An alanine on a loop of the target, a thioesterase domain-containing protein from Rhodospirillales, was the most distinctive residue of this site: the starting nanobody both packed against it and hydrogen-bonded to its backbone. A serine and a glycine followed it, and the nearby strands mixed arginines and glutamates with hydrophobic side chains.

Target sequence: MAHPTDWTLEHVRRHIEEGLPLVPLFNLEVVEASPERGLLRLNEGAPVRRPGGSVAGPVQFALADVATYALILAVKRDPAAVTVDMAINFLRPAMTLPLLAEATTLRAGRRLFTADVRISEEASGKLVAQATTTYALSDWAGQ

Starting nanobody: EVQLVESGGGLVQAGGSLRLSCVASGIIDSYSGLAWYRQPPGNERDWVATIRDDRTNYADSVKGRFTVSRDNAKNTLYLQMNSLEPEDTATYYCWDIRRDIWGQGTLVTVSS

In silico complex, binder last:
């Protein structure tokens, strides 16, 4: 098993876009994937709004989840990591697009990776949701 | 450790122009963005404009009249305000969105 030594932003983008059908489906964009954060944008163009015009909660969940995954690729280089938990708080109706999701590390353990994700409206900067996510890291048998 | 200091406010007649500056001490987070907000007398803060790297966004009330820009070498955010109206009277604040750090504000008064 090959373990990549560097995950560039373009490598992360390609991996996520090719491996996660929800990304093109919801028009998600990987903006940054670095040890400091995973940053994703939810762009206009996909049917992501509920009646009343706000962005649907399940779409925000997906946005937070992929933002965490991008962070994990940058920090742990573990493409086999999987979500095991997420708690999300919807703080305000998300009325404008794009949305930005910023994932930052709370704890990078051996088996578990926990992140804080903040979702805001790109234009105004207003915080619309916060999530705490946990991923199970894979065992790297060939490391 | 980041501090933001606004300047350039003052009294101006309707139809006039002002340029506000916001100087940051320390490292600016270019991609999370910097924003201008304003607080009209007796009202809450309203969003005015945001710049994130090379992308800009404007509130509808200021589109075409206001331009936000950044000089990274000087760690300075600018707001060029043209065709000012009395309704633009407010204290203007810059905001480092990621760090949730606000400046102290600069007062703009537009007289009729």
């Amino acid at each position: 098993m090959a373990h990549p030594t560097d995950w560039t932003l373009e490598h992360v983008r390609r991996h996520i876009e090719e491996g996660l059908p929800l990304v093109p489906l919801f028009n998600l964009e990987v903006v940054e994937a670095s040890p400091e954060r995973g940053l994703l944008r939810l762009n206009e163009g996909a049917p992501v709004r509920r009646p009343g015009g706000s962005v649907a909660g399940p779409v925000q969940f997906a946005l937070a989840d992929v933002a965490t995954y991008a962070l994990i690729l940058a920090v742990k280089r573990d493409p086999a990591a999987v979500t095991v938990d997420m708690a999300i708080n919807f703080l305000r109706p998300a009325m404008t697009l794009p949305l930005l999701a910023e994932a930052t590390t709370l704890r990078a353990g051996r088996r578990l990776f926990t992140a804080d994700v903040r979702i805001s409206e790109e234009a105004s900067g207003k915080l619309v949701a916060q999530a705490t996510t946990t991923y199970a890291l894979s065992d790297w048998a060939g490391q | 450790e980041v501090q933001l200091v606004e300047s350039g406010g003052g009294l101006v007649q309707a139809g006039g122009s002002l340029r506000l500056s916001c100087v940051a001490s320390g490292i600016i987070d270019s991609y999370s963005g910097l924003a201008w907000y304003r607080q009209p007398p007796g009202n809450e803060r309203d969003w005015v404009a945001t710049i994130r790297d090379d992308r800009t966004n404007y509130a509808d009330s200021v589109k075409g009249r206001f331009t936000v820009s950044r000089d990274n070498a000087k760690n300075t955010l600018y707001l060029q305000m043209n065709s000012l109206e009395p309704e633009d009277t407010a204290t203007y604040y810059c905001w480092d969105i990621r760090r949730d750090i606000w400046g102290q504000g600069t007062l703009v008064t537009v007289s009729s």

All structures and outcomes here were computed, and none was checked by experiment. Numbering is sequential along each chain, with no antibody scheme. Each round made one edit to the working design, meaning the best binder so far, and was judged against it.

Round 1 was Y to L at position 31, in CDR1. The tyrosine lay against target V31 and L39 and hydrogen-bonded to target R41. The edit was predicted to be highly detrimental to binding, and no reliable pose emerged. Leucine is hydrophobic but lacks the ring and hydroxyl, which may have mattered in this background.

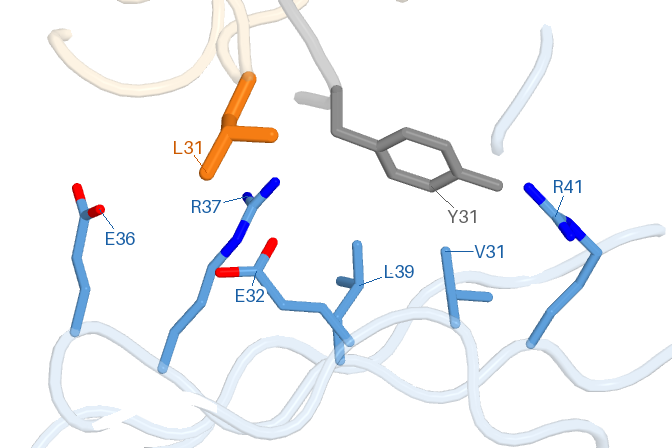
Y to L at position 31, with the old side chain gray, the new one orange, and target residues including V31, L39 and R41 blue. Here and below, any dashes link polar atoms that lie close in one sampled model; the description keeps to bonds found in a majority of the models.

Round 2 changed W to H at position 95, in CDR3, where the tryptophan rested on target G125. The variant was expected to bind far less strongly, and its placement was uncertain. Glycine leaves the backbone exposed, and a broad indole probably covered it better than a small imidazole could.

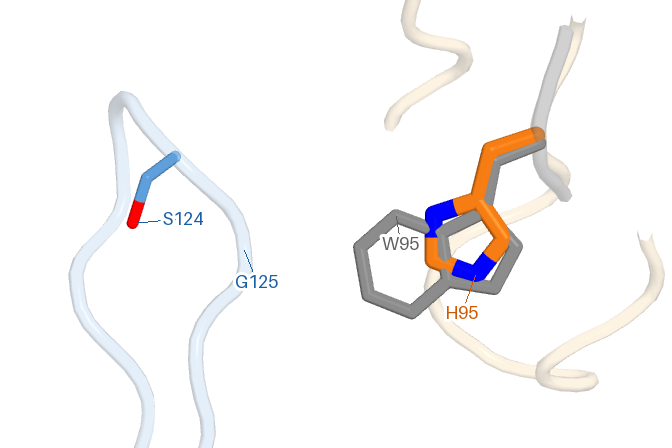
W to H at position 95, overlaid on the earlier pose, with target S124 and G125.

Round 3 tried N to V at position 57, a CDR2 residue touching target A123. The predicted effect on binding was unfavorable. With no dependable pose, I could only guess that a short, branched, nonpolar side chain fitted poorly beside this loop.

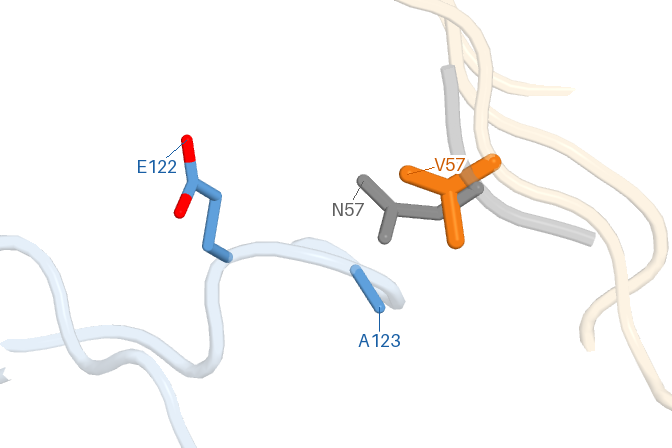
N to V at position 57, near target E122 and A123.

Round 4 was Y to S at position 31, replacing the ring that met target V31, L39 and R41. This was predicted to harm binding badly, and the complex was left poorly defined. Serine kept a hydroxyl but presumably lacked tyrosine's reach and surface.

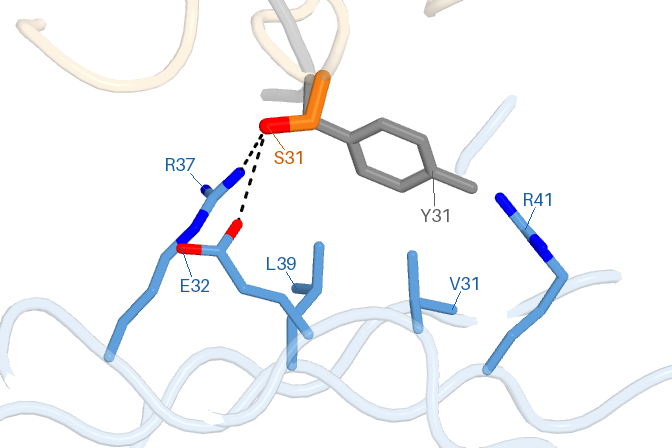
Y to S at position 31, beside target V31, L39 and R41.

Round 5 changed R to K at position 98, in CDR3. The arginine packed against target E102 and formed a salt bridge with it, close to the like charge of target R37. The variant was modelled as a weaker binder, without a clear pose. Since lysine kept the charge, arginine's flat guanidinium group or extra length probably counted too.

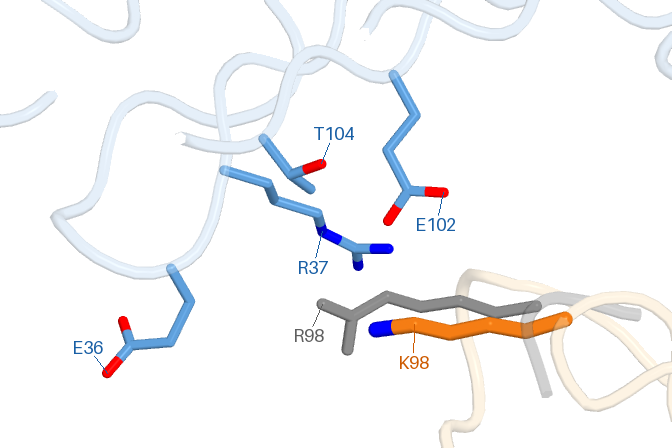
R to K at position 98, with target R37, E102 and T104.

Round 6 tried I to L at position 97, another CDR3 residue lying on target G125. The computed effect was strongly unfavorable, and the new contacts could not be trusted. These side chains are isomers, so the position of the branch likely mattered, either for packing or for the shape of CDR3.

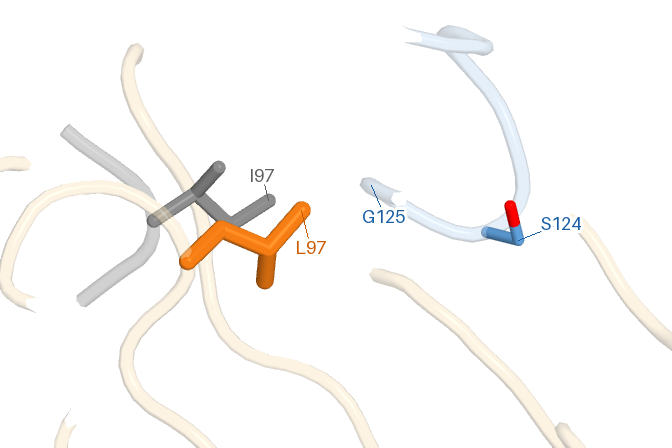
I to L at position 97, near target S124 and G125.

Round 7 was R to D at position 52, in CDR2. The arginine lay across target L100 and E122 and hydrogen-bonded to the E122 backbone. The edit was predicted to be very damaging and gave no convincing pose. Aspartate plausibly lost that reach while bringing a negative charge toward a glutamate.

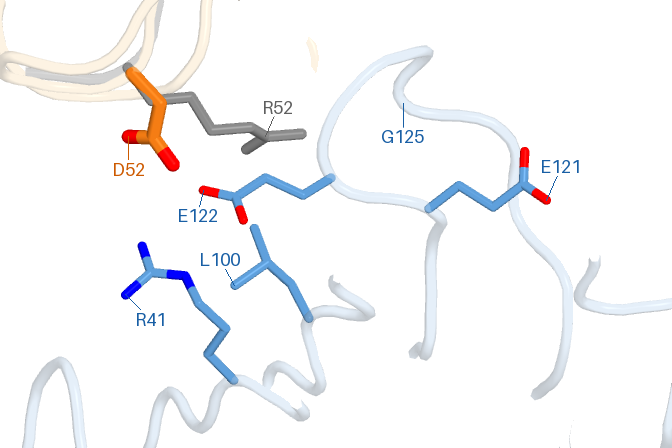
R to D at position 52, overlaid on the earlier pose, with target R41, L100 and E122.

Round 8 changed R to N at position 98, the salt-bridge partner of target E102. The variant was expected to bind less strongly. Binder N98 made no consistent contact with the target, probably because it was too short and carried no charge.

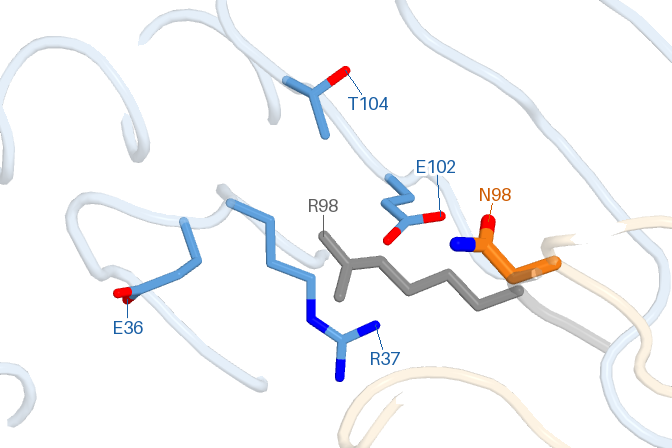
R to N at position 98, beside target R37 and E102.

Round 9 tried R to T at position 98, again replacing the arginine paired with target E102. The predicted effect was heavily unfavorable, with no settled binding mode. Threonine could not form the salt bridge, and its branching may also have disturbed the loop.

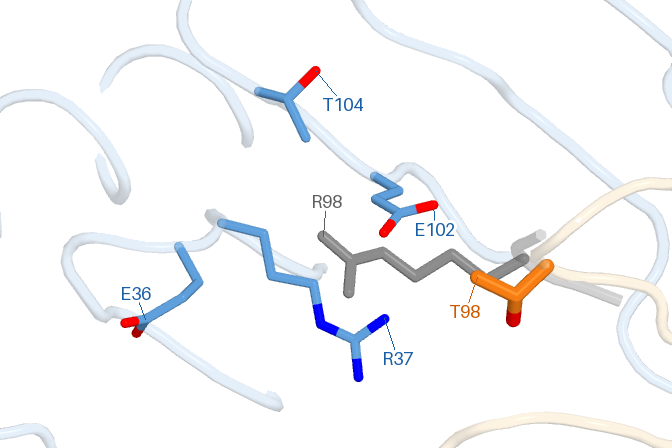
R to T at position 98, with target R37, E102 and T104.

Round 10 was Y to H at position 31, where the tyrosine still contacted target V31, L39 and R41. Applied to this binder, the edit was predicted to be highly detrimental, and the nanobody could not be placed reliably. The starting interface may have depended on those tyrosine contacts.

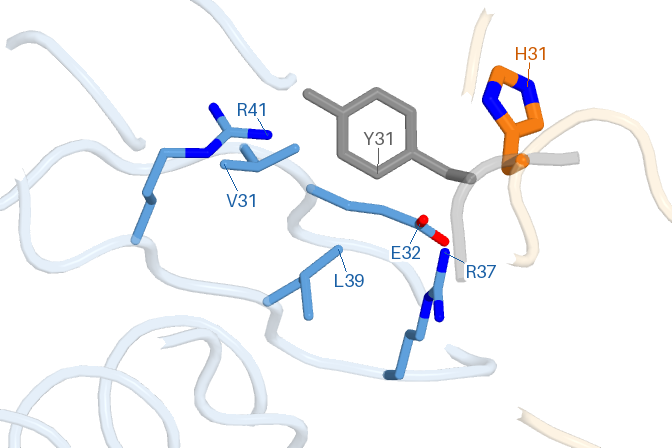
Y to H at position 31, near target V31, L39 and R41.

Round 11 changed T to M at position 50, a CDR2 residue hydrogen-bonded to the backbone of target A123. The variant was expected to bind much less strongly and had no trustworthy pose. Methionine removed the hydroxyl and likely crowded the target loop. The starting sequence remained the working design.

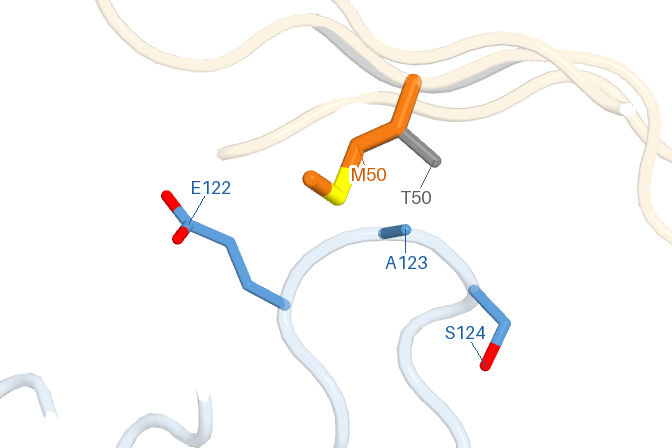
T to M at position 50, overlaid on the earlier pose, with target E122, A123 and S124.

Round 12 tried S to N at position 32, in CDR1, where the serine hydrogen-bonded to target R37. The predicted effect was favorable, and the edit joined the working design. Binder N32 kept that bond, while binder Y31 gained one to target E122. The longer amide may have held the arginine while letting CDR1 sit a little differently.

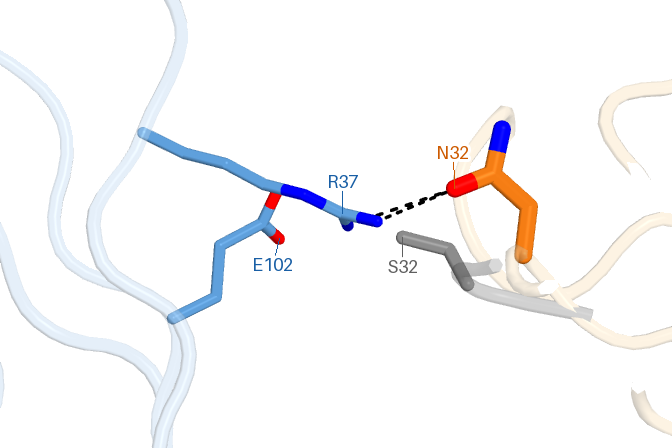
S to N at position 32, beside target R37 and E102.

Round 13 was N to Y at position 57, where the asparagine touched target A123. This was predicted to benefit binding and was carried forward alongside N32. The tyrosine spread over target P98, E122 and A123 and hydrogen-bonded to E122. A long ring with a polar tip apparently reached surface that neither asparagine nor valine could.

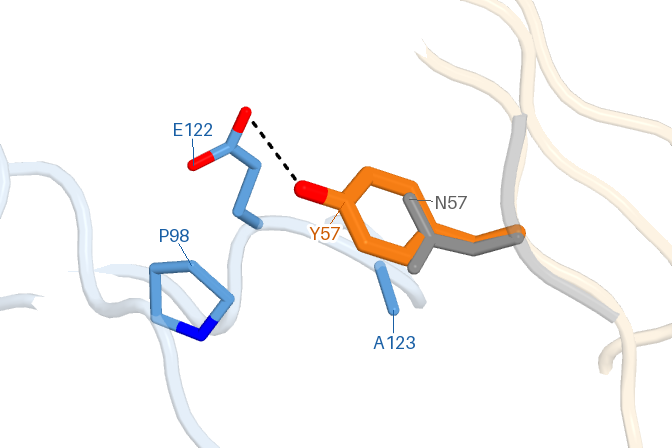
N to Y at position 57, with target P98, E122 and A123.

Round 14 changed T to L at position 50. By then the threonine packed against target A123 as well as bonding to its backbone. The variant was modelled as a far weaker binder, with its orientation unresolved. As with methionine, added bulk and a missing hydroxyl were the likely causes.

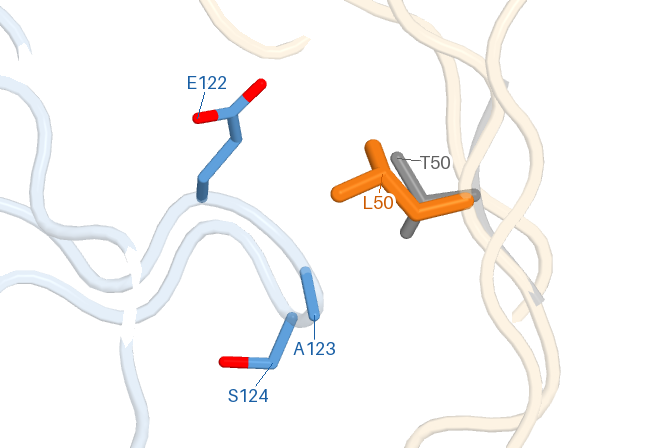
T to L at position 50, overlaid on the earlier pose, near target A123 and S124.

Round 15 tried W to N at position 95, replacing the indole over target G125. The computed effect was strongly unfavorable. Binder N95 had no lasting target contact, and binder I97 also came off G125. Binder R55 gained a salt bridge to target E29 and a hydrogen bond to target N43, but these apparently could not replace the lost packing.

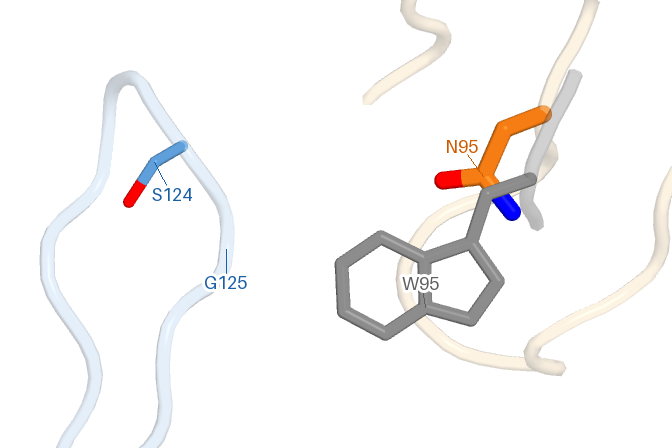
W to N at position 95, beside target S124 and G125.

Round 16 was R to L at position 52, where the arginine still lay on target L100 and E122 and bonded to the latter's backbone. The edit was predicted to hurt binding severely, leaving no credible pose. Leucine is uncharged, so repulsion could not explain both losses at this position. Arginine's length and polar end probably mattered.

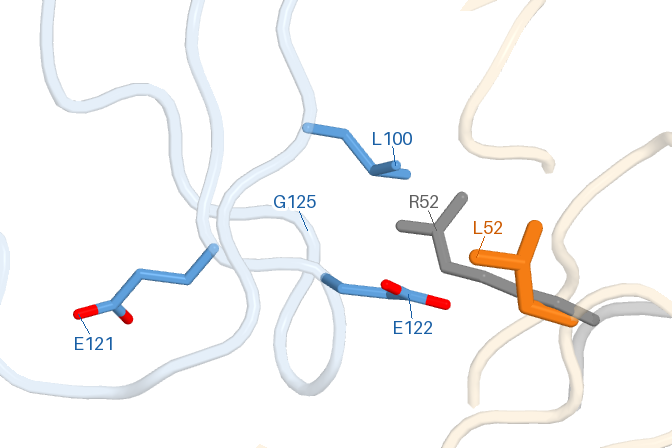
R to L at position 52, overlaid on the earlier pose, with target L100 and E122.

Round 17 changed Y to H at position 31, now in a binder carrying N32 and Y57. Here the tyrosine rested on target V31 and L39 without a hydrogen bond to the target. The variant was expected to bind more strongly and became the working design. Binder H31 only grazed target E32 and R37. Binder R52 traded its backbone bond to target E122 for a salt bridge with that residue and came near the like charge of target R37, while binder R55 gained a salt bridge to target E29. The histidine's own contacts did not explain the gain. Perhaps the earlier edits had made the tyrosine dispensable, and a smaller ring let CDR2 pair its charges better.

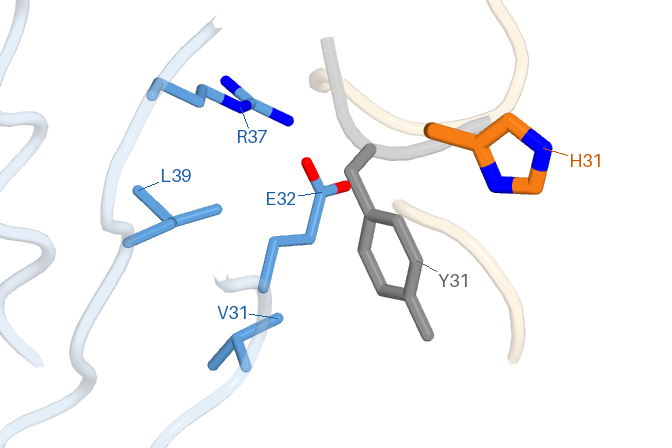
Y to H at position 31, with target V31, E32, R37 and L39.

Round 18 tried T to L at position 50 in this new background, where the threonine kept its packing and backbone bond to target A123. The predicted effect was very unfavorable, and no reliable pose was found. That again suggested a tight spot suited to a small hydroxyl-bearing residue.

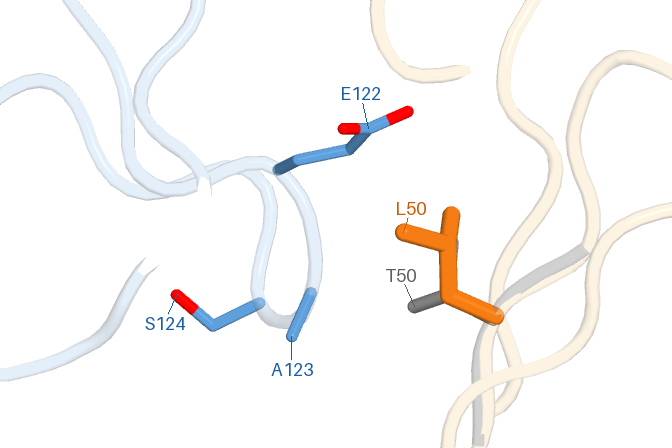
T to L at position 50, overlaid on the earlier pose, beside target E122, A123 and S124.

The best design overall came from round 17 and combined S to N at position 32, N to Y at position 57 and Y to H at position 31. It was predicted to bind far better than the start, with a confidently modelled interface.

Final nanobody: EVQLVESGGGLVQAGGSLRLSCVASGIIDSHNGLAWYRQPPGNERDWVATIRDDRTYYADSVKGRFTVSRDNAKNTLYLQMNSLEPEDTATYYCWDIRRDIWGQGTLVTVSS

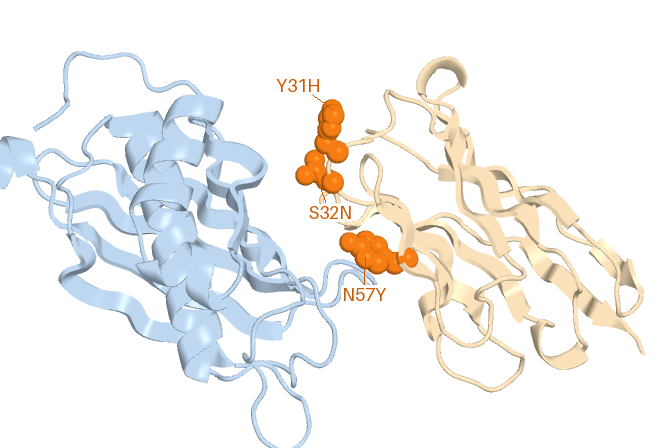
The whole final complex, with the target pale blue, the binder pale orange and the side chains that differ from the start as orange spheres.

For this target, the predictions favored a close fit around the loop from E122 to G125. Binder T50 supplied a small hydrogen-bonding side chain at target A123, while W95 and I97 covered target G125 with a broad ring and a beta-branched hydrophobe. Binder Y57 extended the packing to target P98 and bonded to E122. The binder's framework residues Y37 and W47 also bonded to the loop backbone, though neither was edited.

Around that loop, the predictions favored arginines at binder positions 52 and 98, facing target E122 and E102 despite nearby positive charges, and an amide at position 32 for target R37. Binder R55 paired with target E29 but went untested. The predictions disfavored bulky hydrophobes at 50, smaller residues at 95, valine at 57 and every replacement tried at 52, 97 and 98, even conservative ones. Position 31 depended on context: tyrosine was preferred in the starting binder and histidine once N32 and Y57 were present, so a rejected edit can be worth retesting after the interface has changed.